# A nanobody interface with a syntaxin N-terminal domain-containing protein

The target was a syntaxin N-terminal domain-containing protein from Bradyrhizobium.

Target sequence: MTELEVIAKNILGLKQLLRVAWEDLGSTHLGLSERREIRSQMRRAAADLHHALQDFQDEHDRLRKLHAEKCEKEAPRRVKLRLVD

Starting nanobody, numbered sequentially along the chain: QVQLVESGGSLVQPGGSLRLSCAASGRTSRINTMGWFRQAPGKEREFVAAINLNVLYTNYADSAKGRFTLSRDNTKNTVYLQMNSLKPDDTAVYYCAASRVYWNDDNIDDVDYWGQGTQVTVSS

Backbone model:
Amino acid sequence: MTELEVIAKNILGLKQLLRVAWEDLGSTHLGLSERREIRSQMRRAAADLHHALQDFQDEHDRLRKLHAEKCEKEAPRRVKLRLVD
Amino acid sequence: QVQLVESGGSLVQPGGSLRLSCAASGRTSRINTMGWFRQAPGKEREFVAAINLNVLYTNYADSAKGRFTLSRDNTKNTVYLQMNSLKPDDTAVYYCAASRVYWNDDNIDDVDYWGQGTQVTVSS
């Protein structure tokens, strides 16, 4: 598995974990202690998801830069990409 | 890389208890999930339990629910499987497993590292 694939799988796993935790909070017969623990798990998962999304963008940018550098060394003529923004 | 070392496997009578441990060493900072699989003779390796280390969320196979408890040492590099009310059907080699990926199910293909295994025998 590539680094980008690992990060992507973690994003999906964290999203599903948050969905399951949210469903559990909506169920009956949870005590205050159990609800508090689920909310704590959700806060940690949301923080991890935020970091994983940043890591995904960073890795994507790193791969894009490496590809562009390789193409410049190997290509006889460059095609300039139009900037967005 | 990561090395996983299991311990605690033994021969026990039905109804007995065992505690398995798994210590992880090496480059463990990227491990997000640790857990246990088991393989009985002539059967496929099957999921037992896993813990998502930072979130502290645990998942159990149906066969383990209510009888087995997975926990983590505060030092982060060791997980324990407390097995109670053991049955002959629990006889297997138990493998520690670790992954860079968060597990939400029993997907064996997401395991990055395996231990050597520890034998648990439940015999009448």
């Amino acid at each position: 598995m590539t680094e980008l694939e690992v990060i992507a799988k973690n994003i999906l796993g964290l999203k599903q974990l948050l969905r399951v935790a949210w469903e559990d909070l909506g169920s009956t017969h949870l005590g205050l202690s159990e609800r508090r623990e689920i909310r704590s798990q959700m806060r940690r998962a949301a923080a991890d998801l935020h970091h994983a999304l940043q890591d995904f963008q960073d890795e994507h940018d790193r791969l894009r830069k490496l590809h562009a550098e390789k193409c410049e060394k190997e290509a006889p003529r460059r095609v300039k990409l139009r900037l967005v923004d | 890389q990561v090395q996983l070392v299991e311990s605690g496997g033994s021969l026990v009578q039905p109804g007995g208890s065992l505690r398995l441990s798994c210590a992880a060493s090496g480059r463990t900072s990227r491990i997000n999930t640790m857990g246990w699989f088991r393989q009985a003779p002539g059967k496929e390796r099957e999921f037992v339990a896993a813990i998502n280390l930072n979130v502290l969320y645990t998942n159990y196979a149906d066969s383990a629910k209510g009888r087995f408890t997975l926990s983590r040492d505060n030092t982060k590099n060791t997980v324990y499987l407390q097995m109670n009310s053991l049955k002959p059907d629990d006889t297997a080699v138990y493998y520690c497993a670790a992954s860079r990926v968060y597990w939400n199910d029993d997907n064996i293909d997401d395991v990055d590292y395996w231990g050597q295994g520890t034998q648990v025998t439940v015999s009448s």

All structures and outcomes here are computed predictions, untested by experiment.

## CDR3 along the target's first helix

The first step made p.Val101Leu in the nanobody's CDR3, and the variant was predicted to outperform the starting design. Val101 had rested against target Lys9, whereas the longer leucine also reached target Met1 and Val6, plausibly burying more nonpolar surface. In CDR2, Asn54 gained a hydrogen bond to target Asp48. This variant became the baseline, the best design so far.

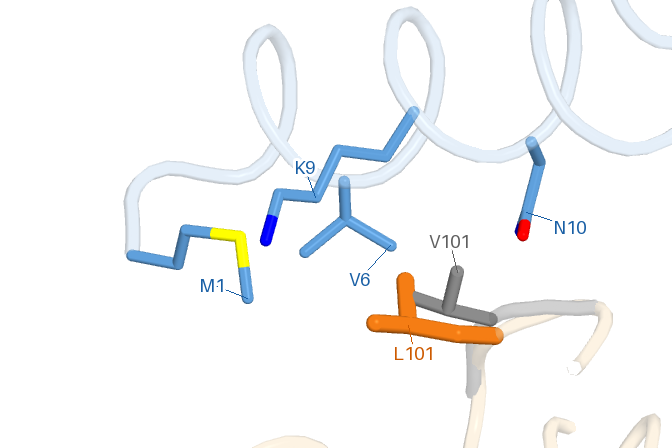
The p.Val101Leu site, with the old side chain gray, the new one orange, and target Met1, Val6, Lys9 and Asn10 blue. Each close-up shows one of several predicted models, with close polar atoms joined by dashes; the text counts only contacts that most of the models share.

Against the baseline, p.Tyr102Phe lost on predicted binding and was discarded. Phenylalanine kept the tyrosine's backbone hydrogen bond to target Asn10 and its packing against target Asn10, Leu14 and Asp48. Without a hydroxyl, however, it could not hydrogen-bond to Asp48, which probably explained the loss.

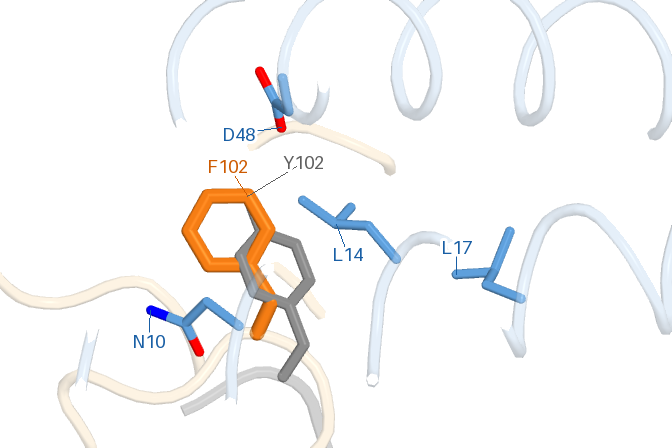
The p.Tyr102Phe site with target Asn10, Leu14, Leu17 and Asp48.

A variant carrying p.Arg100Lys and p.Tyr102Asn was built from the baseline and was predicted to be a far weaker binder. No reliable bound arrangement emerged. Arg100 had lain against target Val6, with its backbone bonded to target Asn10. Asparagine at 102 was probably too short to replace the ring and hydroxyl, although the two effects could not be separated.

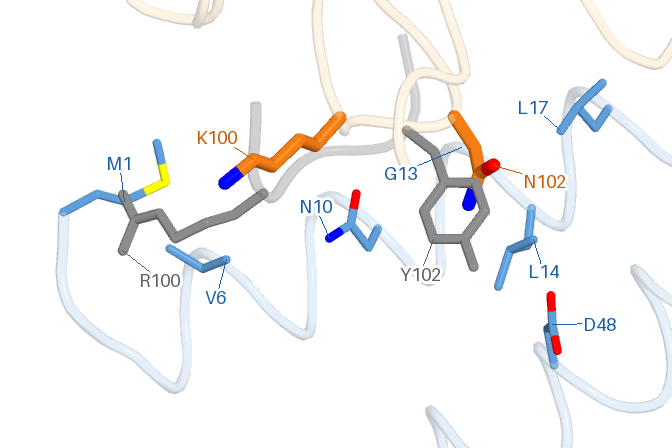
The p.Tyr102Asn and p.Arg100Lys sites with target Val6, Asn10, Leu14 and Asp48.

## CDR2 and its neighboring loops

Predicted affinity fell sharply with p.Asn54Tyr. Asn54 had hydrogen-bonded to target Asp48 and, through the backbone, to target Arg44. The variant had no dependable placement on the target, suggesting that a bulky ring did not fit this polar site.

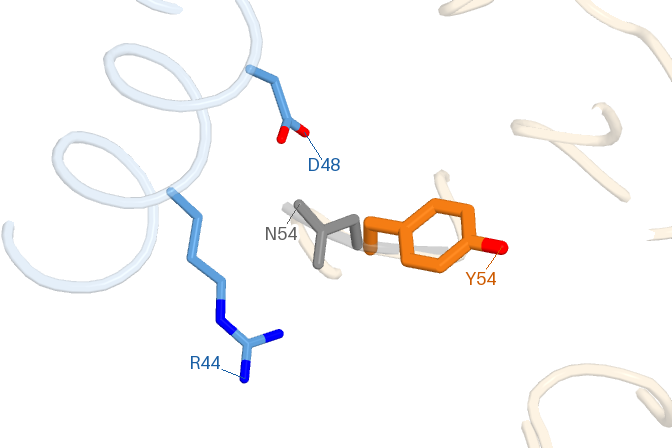
The p.Asn54Tyr site with target Arg44 and Asp48.

The next set, p.Arg30Met, p.Asn32His, p.Arg100Thr and p.Asn104Ile, was predicted to underperform the baseline. In CDR1, the salt bridge from Arg30 to target Glu3 disappeared, and none of the new residues held a lasting contact. The nanobody shifted, bringing its Tyr57 against target Ala21, Asp24 and Gln41 but breaking the hydrogen bonds from Asn54 to target Arg44 and from Tyr102 to target Asp48. The new contacts apparently did not compensate.

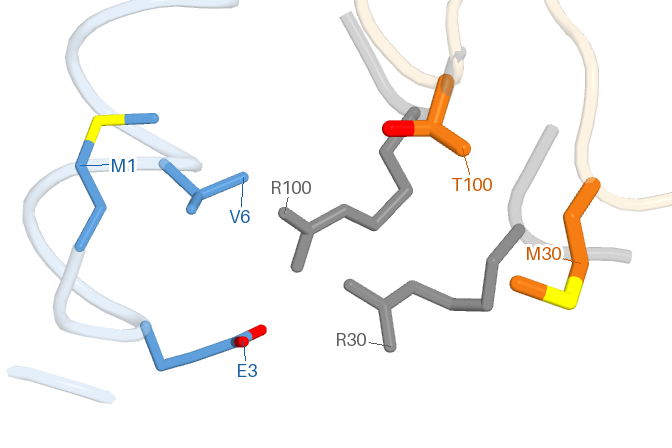
The p.Arg100Thr and p.Arg30Met sites with target Met1, Glu3 and Val6.

Against the baseline, p.Asn52Ile won on predicted binding and was carried forward. Asn52 in CDR2 had made no consistent contact, while isoleucine just grazed target Leu17. A nonpolar neighbor may have suited that leucine, but so light a touch explained little.

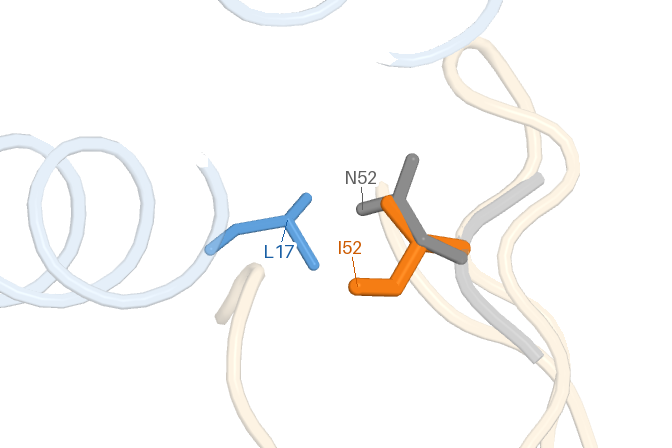
The p.Asn52Ile site with target Leu17.

A variant with p.Asn54Glu, p.Val55Gln, p.Leu56Ser and p.Tyr57Phe was predicted to bind much more weakly than the new baseline. Glu54 lost the hydrogen bond to target Asp48, whose negative charge it shared. Val55 had nestled among target Leu17, Gln41 and Ala45; glutamine kept part of that packing and bonded to Asp48, but its backbone bond moved from target Arg44 to Gln41. Ser56 lost the backbone bond that Leu56 had made to Gln41, while Phe57 stayed against Leu17. No single cause could be isolated.

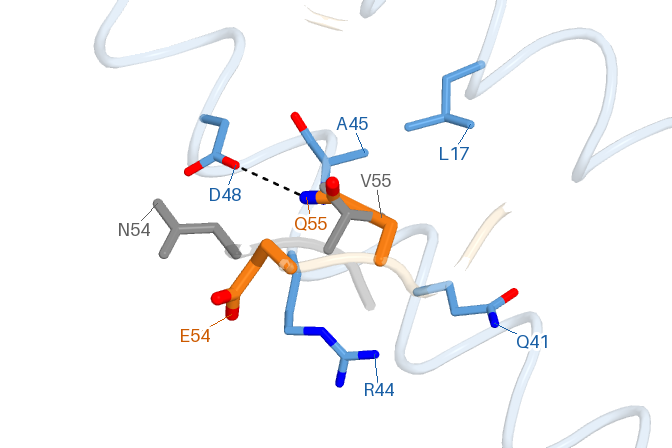
The p.Val55Gln and p.Asn54Glu sites with target Leu17, Gln41, Arg44, Ala45 and Asp48.

## CDR3 and the surface around target Lys9

With p.Leu101Asp and p.Tyr102His, predicted affinity dropped steeply. Asp101 traded nonpolar contact with target Met1 and Lys9 for a salt bridge to Lys9, and His102 hydrogen-bonded to target Asn10 and Asp48. Meanwhile, CDR2 lost its backbone bonds from Val55 to target Arg44 and from Leu56 to target Gln41. Exposed salt bridges often gain little because water competes for both charges, so this one may not have offset the losses.

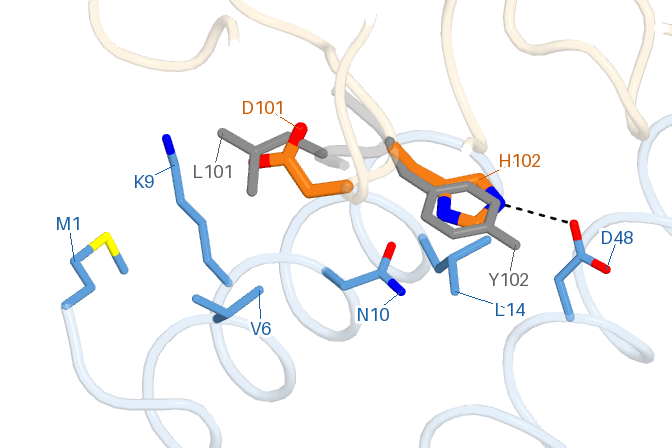
The p.Tyr102His and p.Leu101Asp sites with target Lys9, Asn10, Leu14 and Asp48.

The combination of p.Arg30Val, p.Leu56Val, p.Arg100Asn and p.Leu101Ala stood far below the baseline in predicted binding. No trustworthy complex was obtained. Removing the charge that paired with target Glu3 and shortening side chains beside target Val6, Lys9 and Arg44 could each have contributed.

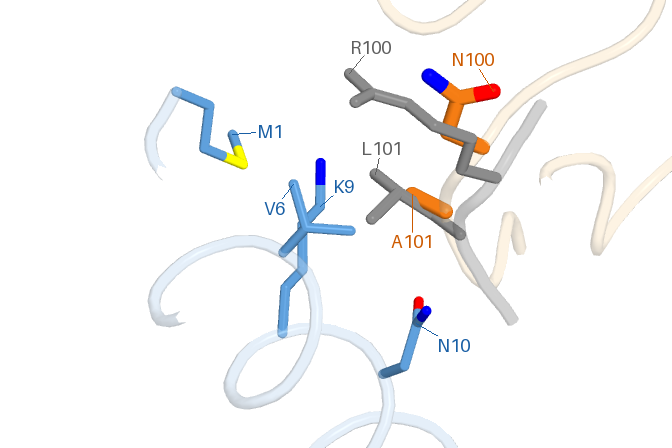
The p.Leu101Ala and p.Arg100Asn sites with target Met1, Val6, Lys9 and Asn10.

Against the baseline, p.Leu101Tyr was expected to lose on binding. The ring lay against target Val6 and Lys9, where leucine had touched target Met1 and Lys9, and the nanobody's Val55 gained contact with target Arg44. These contacts gave no clear reason for the loss, though a flat ring may have fitted less well than leucine.

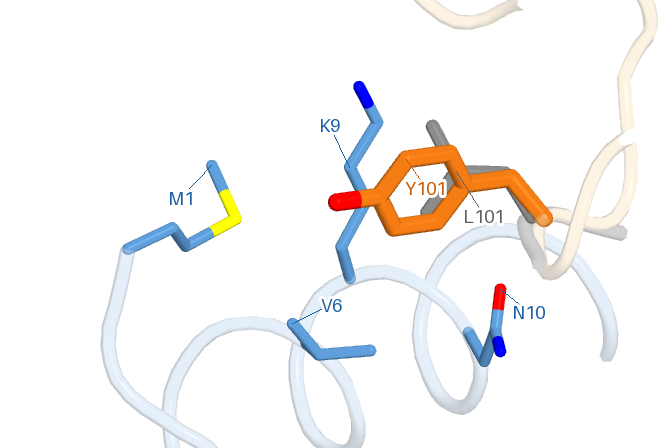
The p.Leu101Tyr site with target Met1, Val6, Lys9 and Asn10.

The variant with p.Arg100Ile and p.Trp103Leu was predicted to be the stronger binder and became the baseline. Ile100 preserved arginine's contact with target Val6 and its backbone bond to target Asn10. Position 103 had no stable contact before or after, and Leu101 lost touch with target Met1. Isoleucine was a plausible nonpolar partner for valine, but the contacts did not explain the gain or show which substitution supplied it.

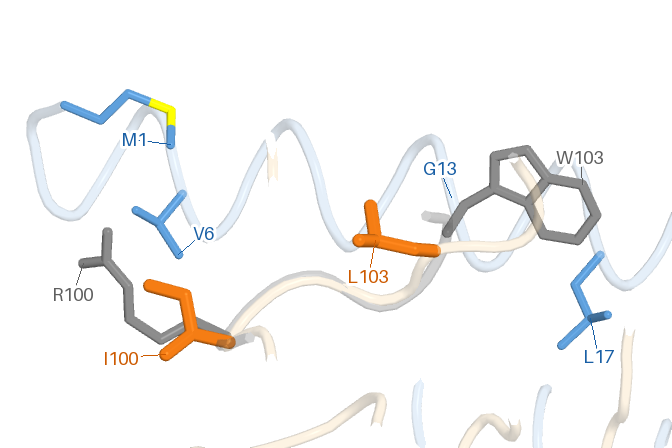
The p.Arg100Ile and p.Trp103Leu sites with target Met1, Val6, Gly13 and Leu17.

Predicted affinity went down greatly with p.Asp110Asn. Asp110 in CDR3 had formed a salt bridge with target Lys9 in the starting design, though by now it only brushed that residue. Asparagine lost even this, the nanobody shifted, and its Val55 left target Leu17. The negative charge may have helped orient the binder or shape the loop.

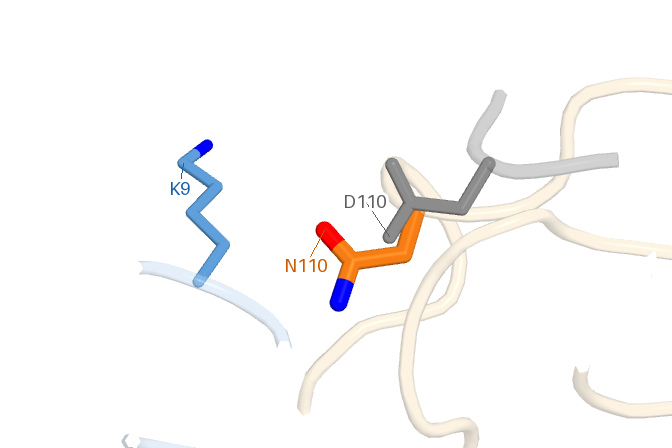
The p.Asp110Asn site with target Lys9.

Tried alone, p.Asn104Ile was predicted to roughly match the baseline and was not kept. Asparagine had skimmed target Gln16 and Leu17, whereas isoleucine packed against both. Contact with target Arg44 also passed from the nanobody's Leu56 to Val55. Closer packing thus brought no clear benefit.

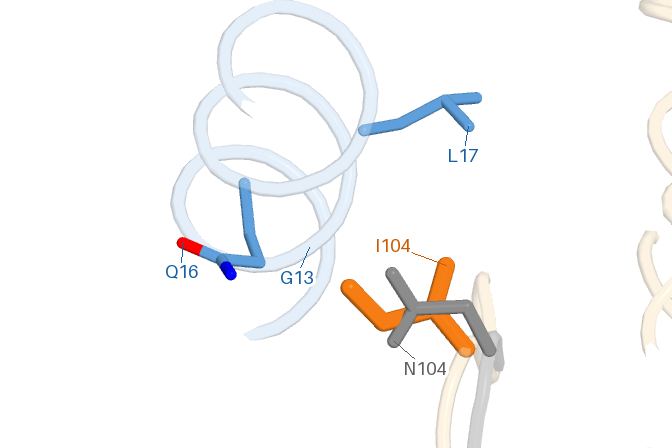
The p.Asn104Ile site with target Gly13, Gln16 and Leu17.

## CDR2 position 56 and the surrounding loops

Against the baseline, p.Leu56Tyr, p.Tyr57Phe, p.Ile100Phe and p.Tyr102Glu together lost heavily on predicted binding. The variant could not be placed with confidence. Glutamate at 102 would have put a negative charge beside target Asp48, a plausible problem, although the larger rings at 56 and 100 might also have interfered.

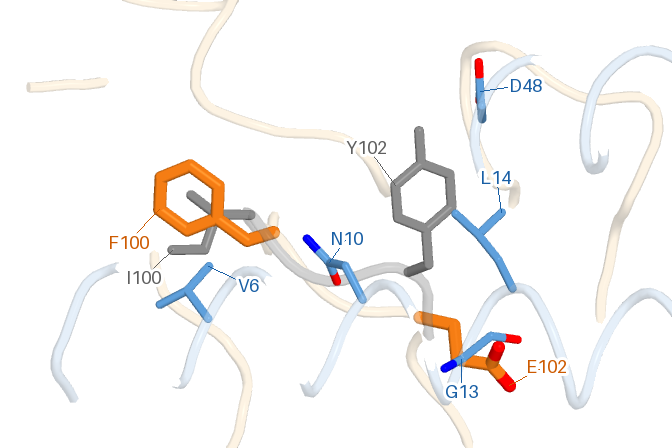
The p.Tyr102Glu and p.Ile100Phe sites, laid onto the earlier design's pose, with target Val6, Asn10, Leu14 and Asp48.

A variant combining p.Ile52Asn, p.Leu56Pro, p.Ile100Arg and p.Leu101Val was modelled as a much weaker binder. It restored the starting residues at 52, 100 and 101. Proline, which has no backbone NH, still touched target Arg44 but lost the bond to target Gln41. The nanobody's Val55 also left target Leu17, and Tyr102 no longer packed against target Asp48. Val101 touched more target residues than Leu101 had, so a wider reach did not ensure a better design.

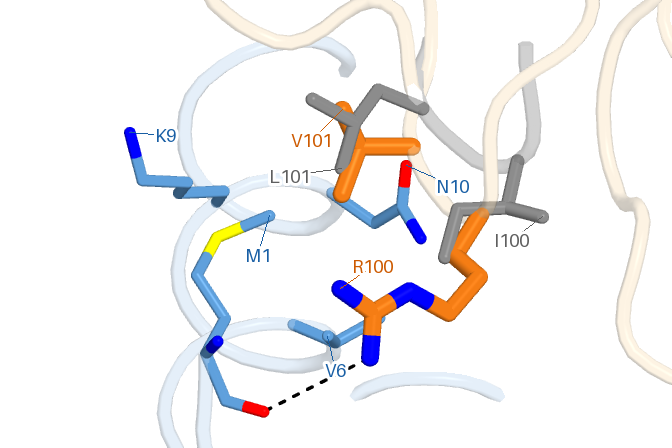
The p.Leu101Val and p.Ile100Arg sites with target Met1, Val6, Lys9 and Asn10.

Predicted affinity plunged with p.Leu56Gly alone, and no convincing complex was found. Leu56 had leaned on target Arg44 while its backbone bonded to target Gln41. Glycine removed the side chain and may have loosened the loop in this sequence context.

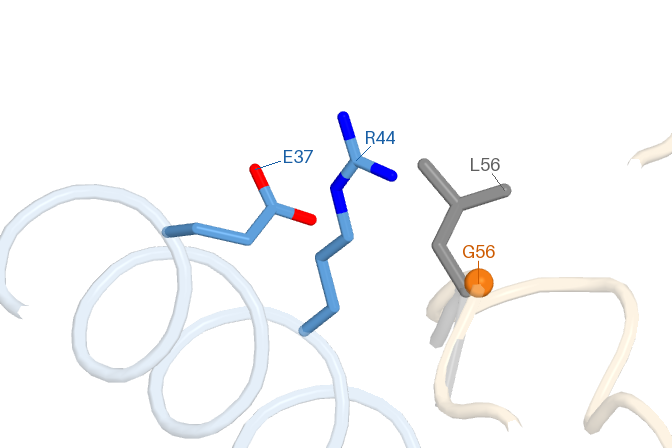
The p.Leu56Gly site, laid onto the earlier design's pose, with target Glu37 and Arg44.

The set p.Ser29Phe, p.Leu56Gly, p.Asn104Ile and p.Val111Tyr was predicted to outperform the baseline and replaced it. Gly56 gave up contact with target Arg44 but kept the backbone bond to target Gln41, and Ile104 packed against target Gln16 and Leu17. Neither position 29 in CDR1 nor 111 in CDR3 engaged the target before or after. Since Gly56 alone had been strongly unfavorable and Ile104 alone neutral, the effects evidently depended on context, in a way the contacts did not reveal.

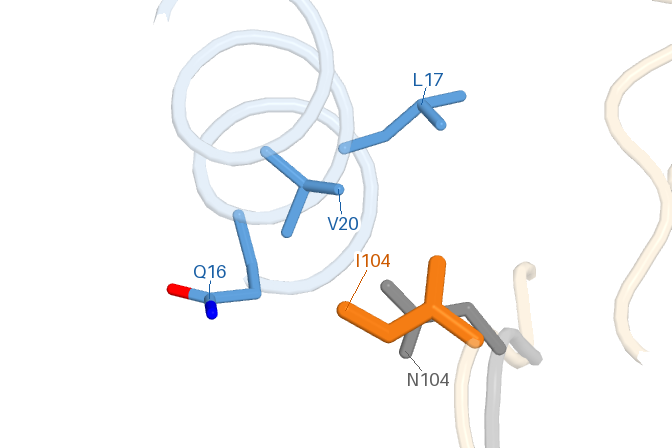
The p.Asn104Ile site with target Gln16, Leu17 and Val20.

Against this baseline, p.Arg30Phe, p.Val55Asp, p.Ile100Ala and p.Leu101His lost by a wide margin on predicted binding. The bound arrangement was uncertain. Aspartate at 55 would have pressed a charge against nonpolar target Leu17 and Ala45, while the other substitutions altered the partners of target Glu3, Val6 and Lys9. Any of these could have mattered.

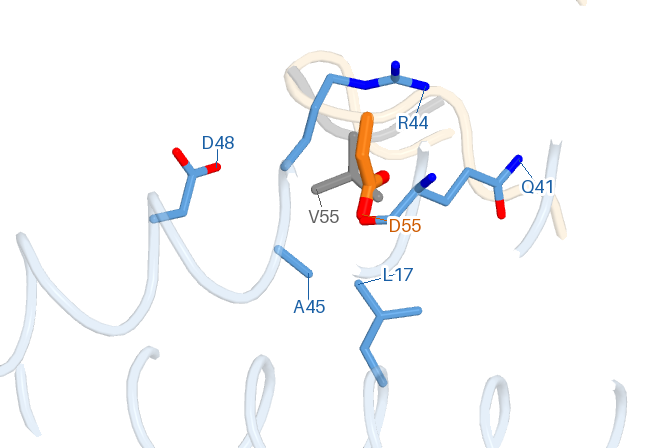
The p.Val55Asp site, laid onto the earlier design's pose, with target Leu17, Gln41, Arg44, Ala45 and Asp48.

The variant with p.Arg30Asn, p.Asn54Gln, p.Leu101Tyr and p.Tyr102Arg was expected to bind far more weakly and was set aside. It too lacked a credible placement. Arginine at 102 could in principle have paired with target Asp48, but it removed the ring beside target Leu14. The partners of target Glu3, Arg44 and Lys9 changed too, leaving the cause unresolved.

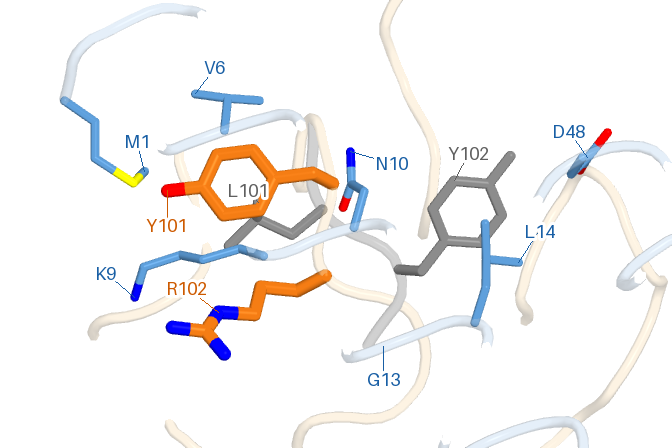
The p.Tyr102Arg and p.Leu101Tyr sites, laid onto the earlier design's pose, with target Lys9, Asn10, Leu14 and Asp48.

## The interface as a whole

The best design carried p.Ser29Phe, p.Asn52Ile, p.Leu56Gly, p.Arg100Ile, p.Leu101Val's reverse (p.Val101Leu), p.Trp103Leu, p.Asn104Ile and p.Val111Tyr. It was predicted to bind far better than the start, with a confidently modelled interface, although its framework Arg72 lay close to the like-charged target Arg44.

Final sequence: QVQLVESGGSLVQPGGSLRLSCAASGRTFRINTMGWFRQAPGKEREFVAAIILNVGYTNYADSAKGRFTLSRDNTKNTVYLQMNSLKPDDTAVYYCAASILYLIDDNIDDYDYWGQGTQVTVSS

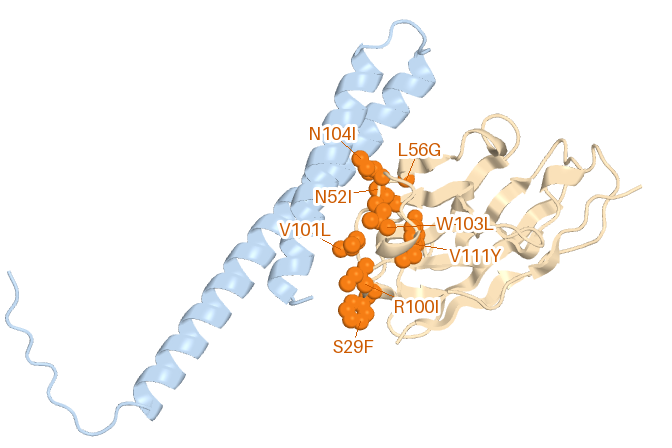
The final complex, with the target pale blue, the nanobody pale orange, and side chains that differ from the start as orange spheres.

In CDR3, the predictions favored tyrosine at 102, with its ring against target Asn10 and Leu14 and its hydroxyl bonded to target Asp48. They favored leucine over valine or tyrosine at 101, beside target Lys9, and retention of the acidic Asp110. Isoleucine was accommodated at 100, against target Val6, and at 104, against target Gln16 and Leu17, though neither showed a benefit in isolation.

In CDR2, they favored a small polar Asn54 facing target Arg44 and Asp48, with Ile52, Val55 and Tyr57 providing nonpolar surface around target Leu17. Position 56 offered a backbone bond to target Gln41 and accepted glycine only alongside other substitutions. In CDR1, Arg30 paired with target Glu3, and every variant lacking it fared worse, though it was never changed alone.

The predictions argued most directly against a bulky ring at 54, loss of the hydroxyl at 102 and loss of the charge at 110. Combined substitutions also suggested avoiding acidic side chains near target Asp48, a charge at 55, and changes that disturb the backbone bonds from CDR2 to target Gln41 and Arg44.